# Editing a minibinder against a Maf-like protein

The target was a Maf-like protein from Volvocaceae, or possibly one domain of it: MASSLPQGRRMAVKMVDQQQKLAKLLQTKPRIILGSSSYARRQIMDQLSSEHGFSYEVRTADIDEKAIRDPHPETLVRLLARAKKDAIIAKMKAAGEEMHGLLITCDQVVVHEDRILEKPGSVDEAHEYIEGYGRSPASTVGAVLATDLASGRLAEEVESASIHFRPIPADVRERLVDEGKVFFCAGGLMIEHPLVEPHIERMDGSQCSVMGLPKHLVLRLLVQAAGV

The starting minibinder was: QLTRDERREIFLDQFDKLIKELAKELKEERKKSKRRRRRSKGGKKKDEEPPPEQPEITEKRLEIAEKMREKAEDGDDNFGFFLRR

Structure prediction before any mutation:
Amino acid sequence: MASSLPQGRRMAVKMVDQQQKLAKLLQTKPRIILGSSSYARRQIMDQLSSEHGFSYEVRTADIDEKAIRDPHPETLVRLLARAKKDAIIAKMKAAGEEMHGLLITCDQVVVHEDRILEKPGSVDEAHEYIEGYGRSPASTVGAVLATDLASGRLAEEVESASIHFRPIPADVRERLVDEGKVFFCAGGLMIEHPLVEPHIERMDGSQCSVMGLPKHLVLRLLVQAAGV
Amino acid sequence: QLTRDERREIFLDQFDKLIKELAKELKEERKKSKRRRRRSKGGKKKDEEPPPEQPEITEKRLEIAEKMREKAEDGDDNFGFFLRR
């Protein structure tokens, strides 16, 4: 009998093992907490929880995120995800909550041409960001942190996704900026917008990753933090 | 799990907080803008209109946030365009 497996089969065996560990974890009916005020992340978590048959609670960190700065995107999102975790833990302790369960915190930035893009601060800046996506791809860089509240065990990962655009026509860009929703989005980036979607050539990564909560990463980190 | 009514309540709370923050921010920006305006260069756009001052952008954001709150109050929940940061 063959004693070794090809590379592709070894990856498939790891995926089955991971799914078995997830199933074992979820059978215990663990307390799962999403540490986010983001509507997009709550929508994704609703999908994920429905798909896998678990329930979850929500907590918010309510920290001054602008007080945490770092020019390196990966470092910044790790710092912010950890700061959110610490704040939520402190709030739970102050409220006398039991410290058990798996807490998910995360943070994400938009990066374009080696710059972290914030919400546009002017009409000109909104035009500049959106026009720039025709020159080179936009990226998201996000951290997800899972914390076992009883043990303090941490699992953390940073994930990037890239969005490649065909040049967005000037009249479409004018409509997006005039509408004004782009001023609430880092980099003016709205991949689900009906005016934007037709101009997306491809994405390297998933839509849920771009929207701020990578489903597969959340599940993997829950398993790792629980120590299954 | 969150019901539709619970999500709506969360949206209304989030928009109320955002509107309050934007109103405060607009007030502070108008104070800073008044103090710093000493010259006219015709703005950063040299063709027709000077670029909007920061208070005008914050005012636009406040208007849009109020409209989105009205939509959420009416039962609309299509706000998935919000990214963190």

All structures and changes in binding described here were computed, and none was checked by experiment.

1. The first step made K60→L + A65→F in helix 2 of the binder. The starting design had no reliable placement on the target, so neither residue had assignable contacts. Predicted binding was reduced. The variant could not be placed either, leaving no structural explanation, and the start remained the baseline.

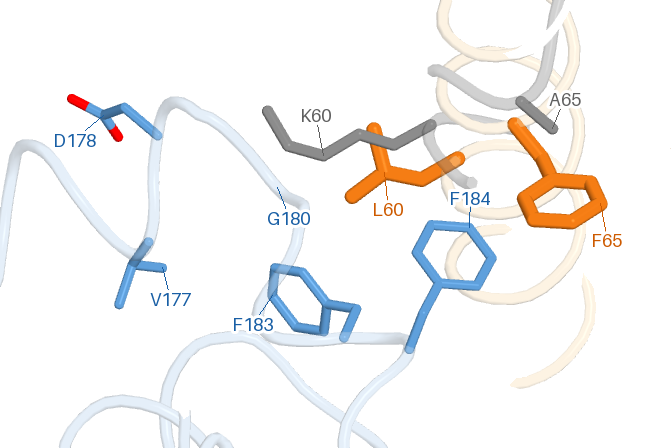
K60→L + A65→F near target G180, F183 and F184, with old side chains gray, new ones orange and target residues blue. Each close-up shows one of several predicted models, with close polar atoms joined by dashes; a bond that most other predictions lack is treated as absent in the text.

2. L83→I changed a helix 3 leucine whose partners were likewise unknown. Predicted binding was essentially unchanged. I83 lay against target F184, but moving the side chain's branch point brought no evident advantage, and the edit was not kept.

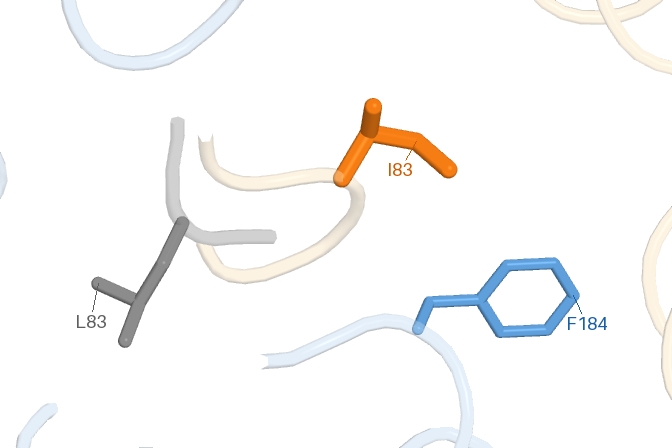
L83→I beside target F184, with the old binder superimposed on the new pose.

3. In helix 1, L22→M replaced another leucine with no assignable contacts. This reduced predicted binding. The binder's position stayed uncertain, so contacts could not explain the loss, and leucine was retained.

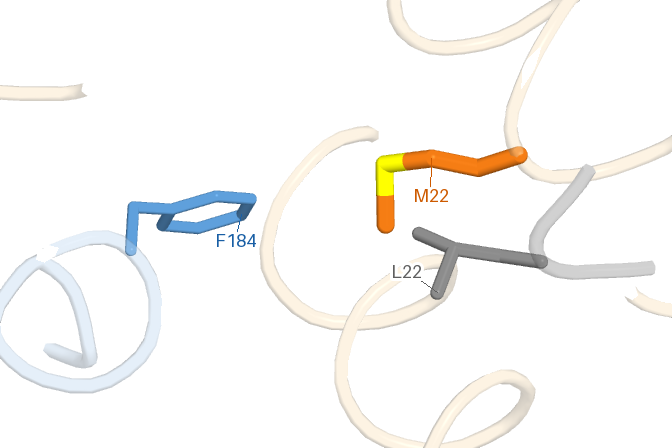
L22→M shown with target F184.

4. G80→Y put an aromatic ring in helix 3, where the glycine had no defined partner. Predicted binding improved. The binder now took a definite pose, with Y80 against target E192. The added surface may have helped, as may the loss of glycine's flexibility. This became the baseline.

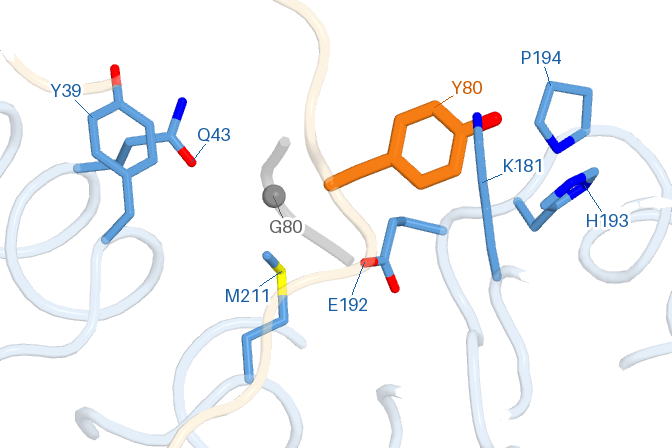
G80→Y among target residues including K181, E192 and H193.

5. R7→Y + R84→S removed two arginines: R7 in helix 1 rested on target Y39, and R84 in helix 3 grazed target S38. The pair reduced predicted binding and was dropped. Y7 touched target Y39, Q43 and D46, hydrogen-bonding to the last, while S84 met target S38 and made a backbone hydrogen bond to R41. These added contacts did not explain the result, though losing two positive charges may have mattered.

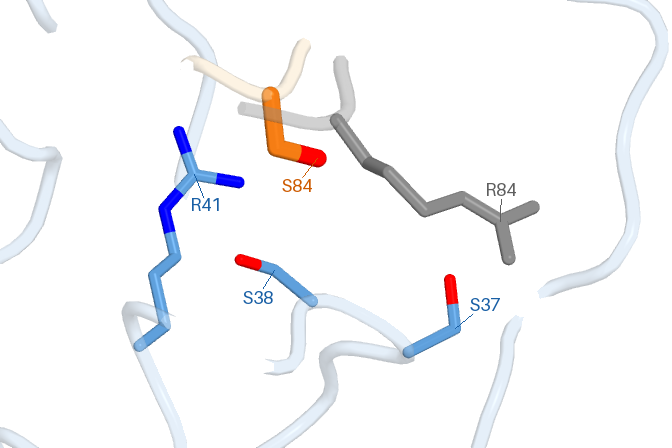
R84→S with target S37, S38 and R41.

6. L2→K + R7→I altered the binder's N-terminal end, where loop residue L2 brushed target D46 and R7 lay on target Y39. Predicted binding was sharply reduced, and the baseline stood. The variant lost its defined pose, suggesting that this end helped seat the binder, although neither edit could be blamed alone.

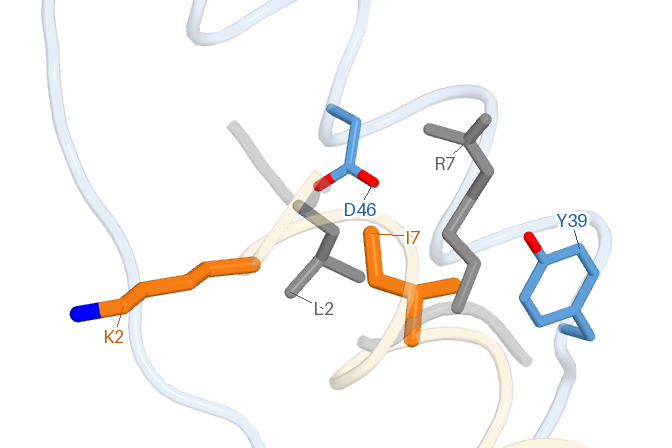
L2→K + R7→I near target Y39 and D46, with the variant superimposed on the earlier pose.

7. Next came R61→M + A65→E in helix 2. R61 had hydrogen-bonded to the backbone of target P120 and F183 and leaned on F184, which A65 only just reached. The result was reduced predicted binding. M61 contacted target K119, F183 and F184, and E65 formed a salt bridge with K119. However, the pose shifted, and helix 1 lost contacts made by F11, Q14 and L18, which perhaps outweighed the gains. Neither edit was kept.

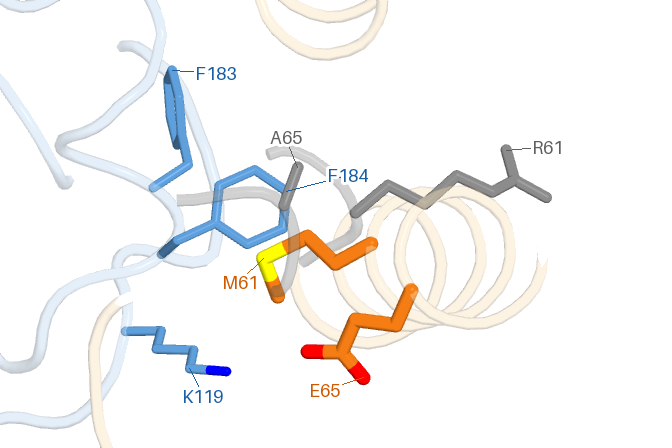
R61→M + A65→E with target K119, F183 and F184, the old binder overlaid on the new pose.

8. D47→M + I57→Y changed a loop aspartate with no lasting target contact and a helix 2 isoleucine lying on target G121, S122 and F183. Predicted binding improved greatly, and both edits entered the baseline. Y57 kept those partners, reached target P120 and V123, and hydrogen-bonded to the P120 backbone. Binder I64 gained contact with F183, while R61 lost its bonds to the target backbone. Since M47 stayed unengaged, the tyrosine's broad ring and hydroxyl seemed the likelier cause, but it was not tested alone.

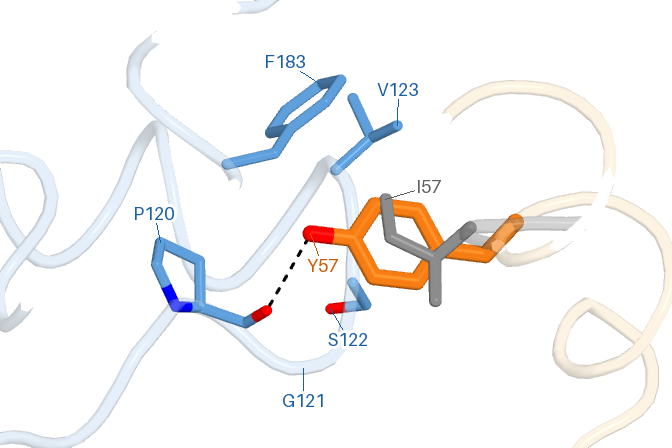
I57→Y with target P120, G121, S122, V123 and F183.

9. R61→L + F81→P replaced an arginine now resting on target F183 and F184 and a helix 3 phenylalanine with no consistent partner. Predicted binding was reduced, so the pair was set aside. L61 still met both target rings, P81 only skimmed target C185, M190 and E192, and binder Y57 lost target V123. Proline, lacking a backbone NH, may have disturbed helix 3.

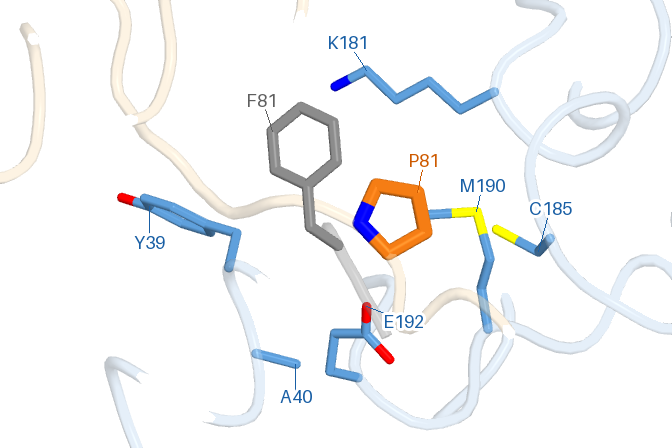
F81→P near target residues including C185, M190 and E192.

10. R61→L + F82→L paired the same edit over target F183 and F184 with one at a helix 3 residue that made no stable contact. This combination improved predicted binding and became the baseline. L61 kept both rings, a sensible setting for leucine, and L82 remained unengaged. Elsewhere, binder I10, F79 and R84 gained target Y39, K181 and M211, respectively. The C-terminal region may have settled more favorably, though the two edits' contributions could not be separated.

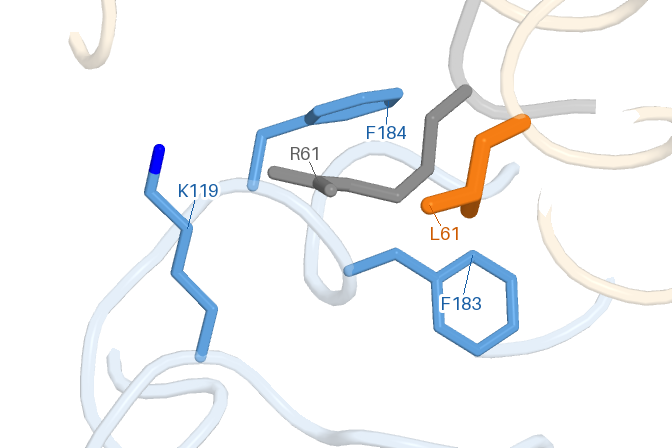
R61→L beside target K119, F183 and F184.

11. Q14→E + F81→P followed. Q14 in helix 1 lightly touched target Y39, while F81 now nestled against target K181, F184, C185 and M190. A large reduction in predicted binding ruled the pair out. No dependable pose remained. Losing the ring from that largely hydrophobic patch was a plausible cause, though the new charge at position 14 could have contributed.

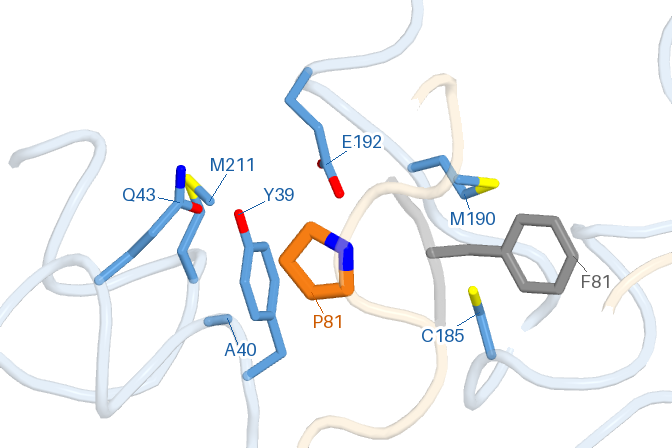
F81→P with target residues including Y39, C185, M190 and M211.

12. F79→L altered the loop just before helix 3, where the phenylalanine lay against target K181. Predicted binding was reduced, and F79 stayed. L79 scarcely reached K181, and binder L83 lost its backbone hydrogen bond to target S38. A flat ring probably covered the lysine's aliphatic stem better than leucine could.

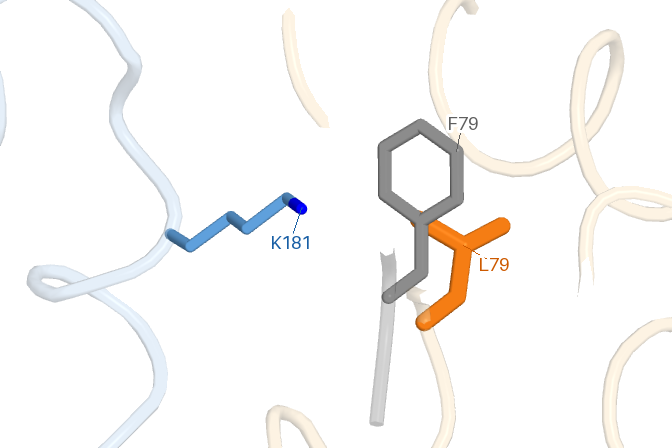
F79→L beside target K181.

13. Q1→S + F81→L changed the first residue, which grazed target Q43 and Q47, and the ring seated on target K181, F184, C185 and M190. Predicted binding was strongly reduced, and the baseline held. S1 had no lasting partner, and L81 instead met target A40, E192 and M211, with a backbone hydrogen bond to E192. Binder L83 lost its bond to target S38, and R84 lost target L189 and M211, suggesting that helix 3 was less well seated.

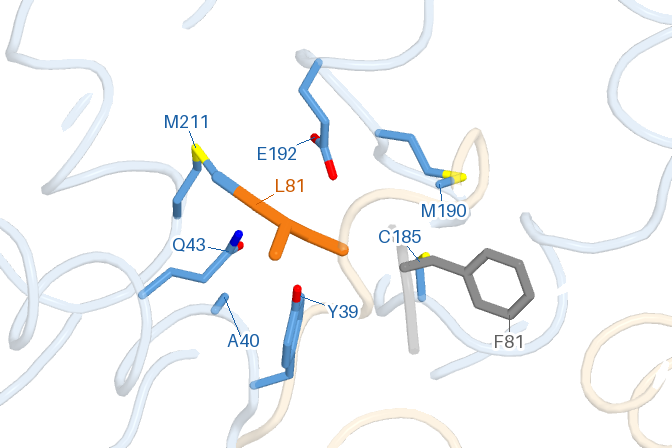
F81→L among target residues including A40, E192 and M211.

14. L18→I + F81→G reshaped a helix 1 contact with target F184 and removed the ring from the patch around target C185 and M190. Together they reduced predicted binding and were discarded. I18 still touched F184, but G81 offered only a backbone hydrogen bond to target E192. Binder M68 lost target K181, and L83 again lost its bond to S38. The missing ring seemed the likelier cause.

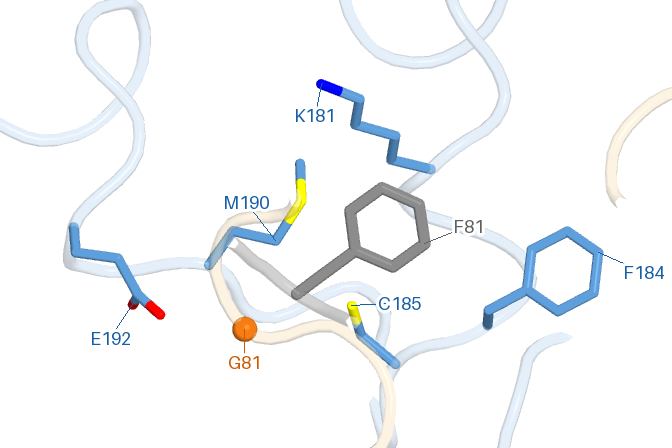
F81→G with target K181, F184, C185, M190 and E192.

15. R84→E reversed a charge in helix 3. The arginine had contacted target A40 and M211, hydrogen-bonded to the L189 backbone and formed a salt bridge with E192. The reversal reduced predicted binding and was not kept. The pose shifted, leaving E84 against target S38 and binder F81 off target F184. Glutamate could not donate that hydrogen bond and was probably repelled by E192.

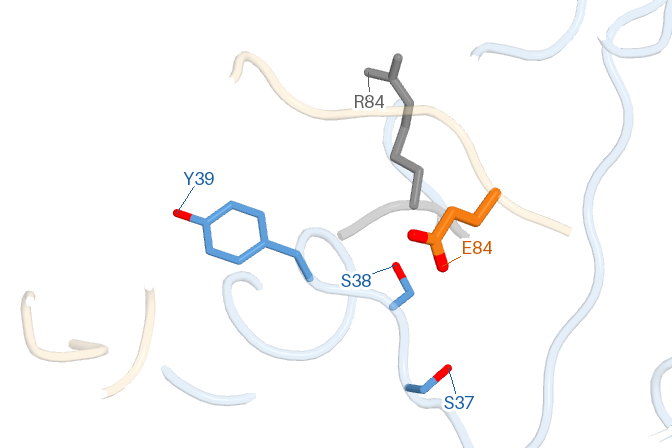
R84→E near target S37, S38 and Y39, with the old binder overlaid on the new pose.

16. K60→W + F81→Y enlarged a helix 2 residue lying on target V123 and F183 and added a hydroxyl to the ring on target K181, F184, C185 and M190. Predicted binding was greatly reduced, and both edits were dropped. W60 kept the same partners. Y81 hydrogen-bonded to K181 and touched M190, E192 and H193, but left F184 and C185. The hydroxyl may have drawn the ring toward polar neighbors, although the bulky tryptophan could also have cost something.

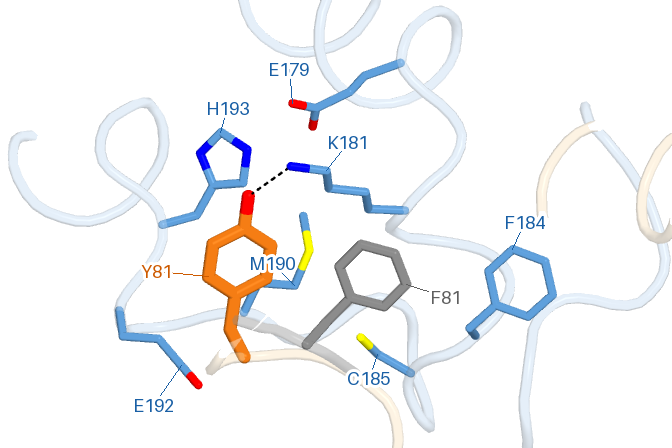
F81→Y among target residues including K181, F184, M190 and H193.

The best design came from step 10 and carried D47→M + I57→Y + R61→L + G80→Y + F82→L. Its predicted binding was greatly improved over the start, and its interface was confidently modelled.

Its sequence was: QLTRDERREIFLDQFDKLIKELAKELKEERKKSKRRRRRSKGGKKKMEEPPPEQPEYTEKLLEIAEKMREKAEDGDDNFYFLLRR

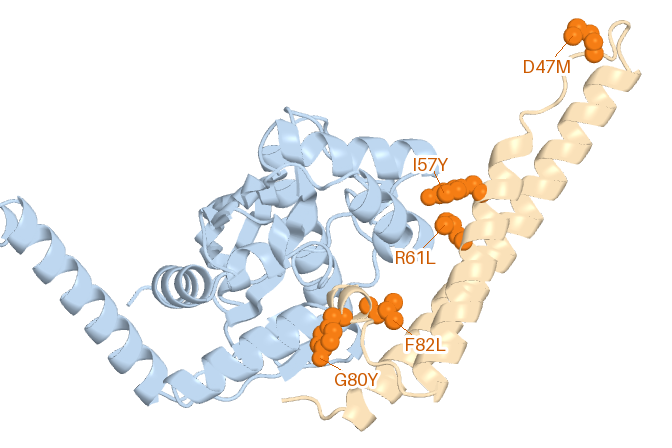
The final complex, with the target pale blue, the binder pale orange and side chains that differ from the start as orange spheres.

The predictions favored a nonpolar face over target F183 and F184, supplied by binder L18, L61, I64 and M68 and flanked by K60. Beside it, they favored tyrosine at position 57, covering the target's P120–S122 loop and bonding to its backbone. Tyrosine at 80 helped establish a pose, though it was not among the final contacts.

Around helix 3, the preferred side chains were phenylalanine at 79 against target K181, phenylalanine at 81 against target F184, C185 and M190, and arginine at 84 paired with target E192. The backbone of binder L83 held target S38, Y39 and A40, with binder I10 and L2 resting nearby on target Y39 and Q43. The predictions disfavored shrinking F79 to leucine or making position 84 acidic. They also argued against replacing F81: every variant that did so had reduced predicted binding, although each carried a second edit.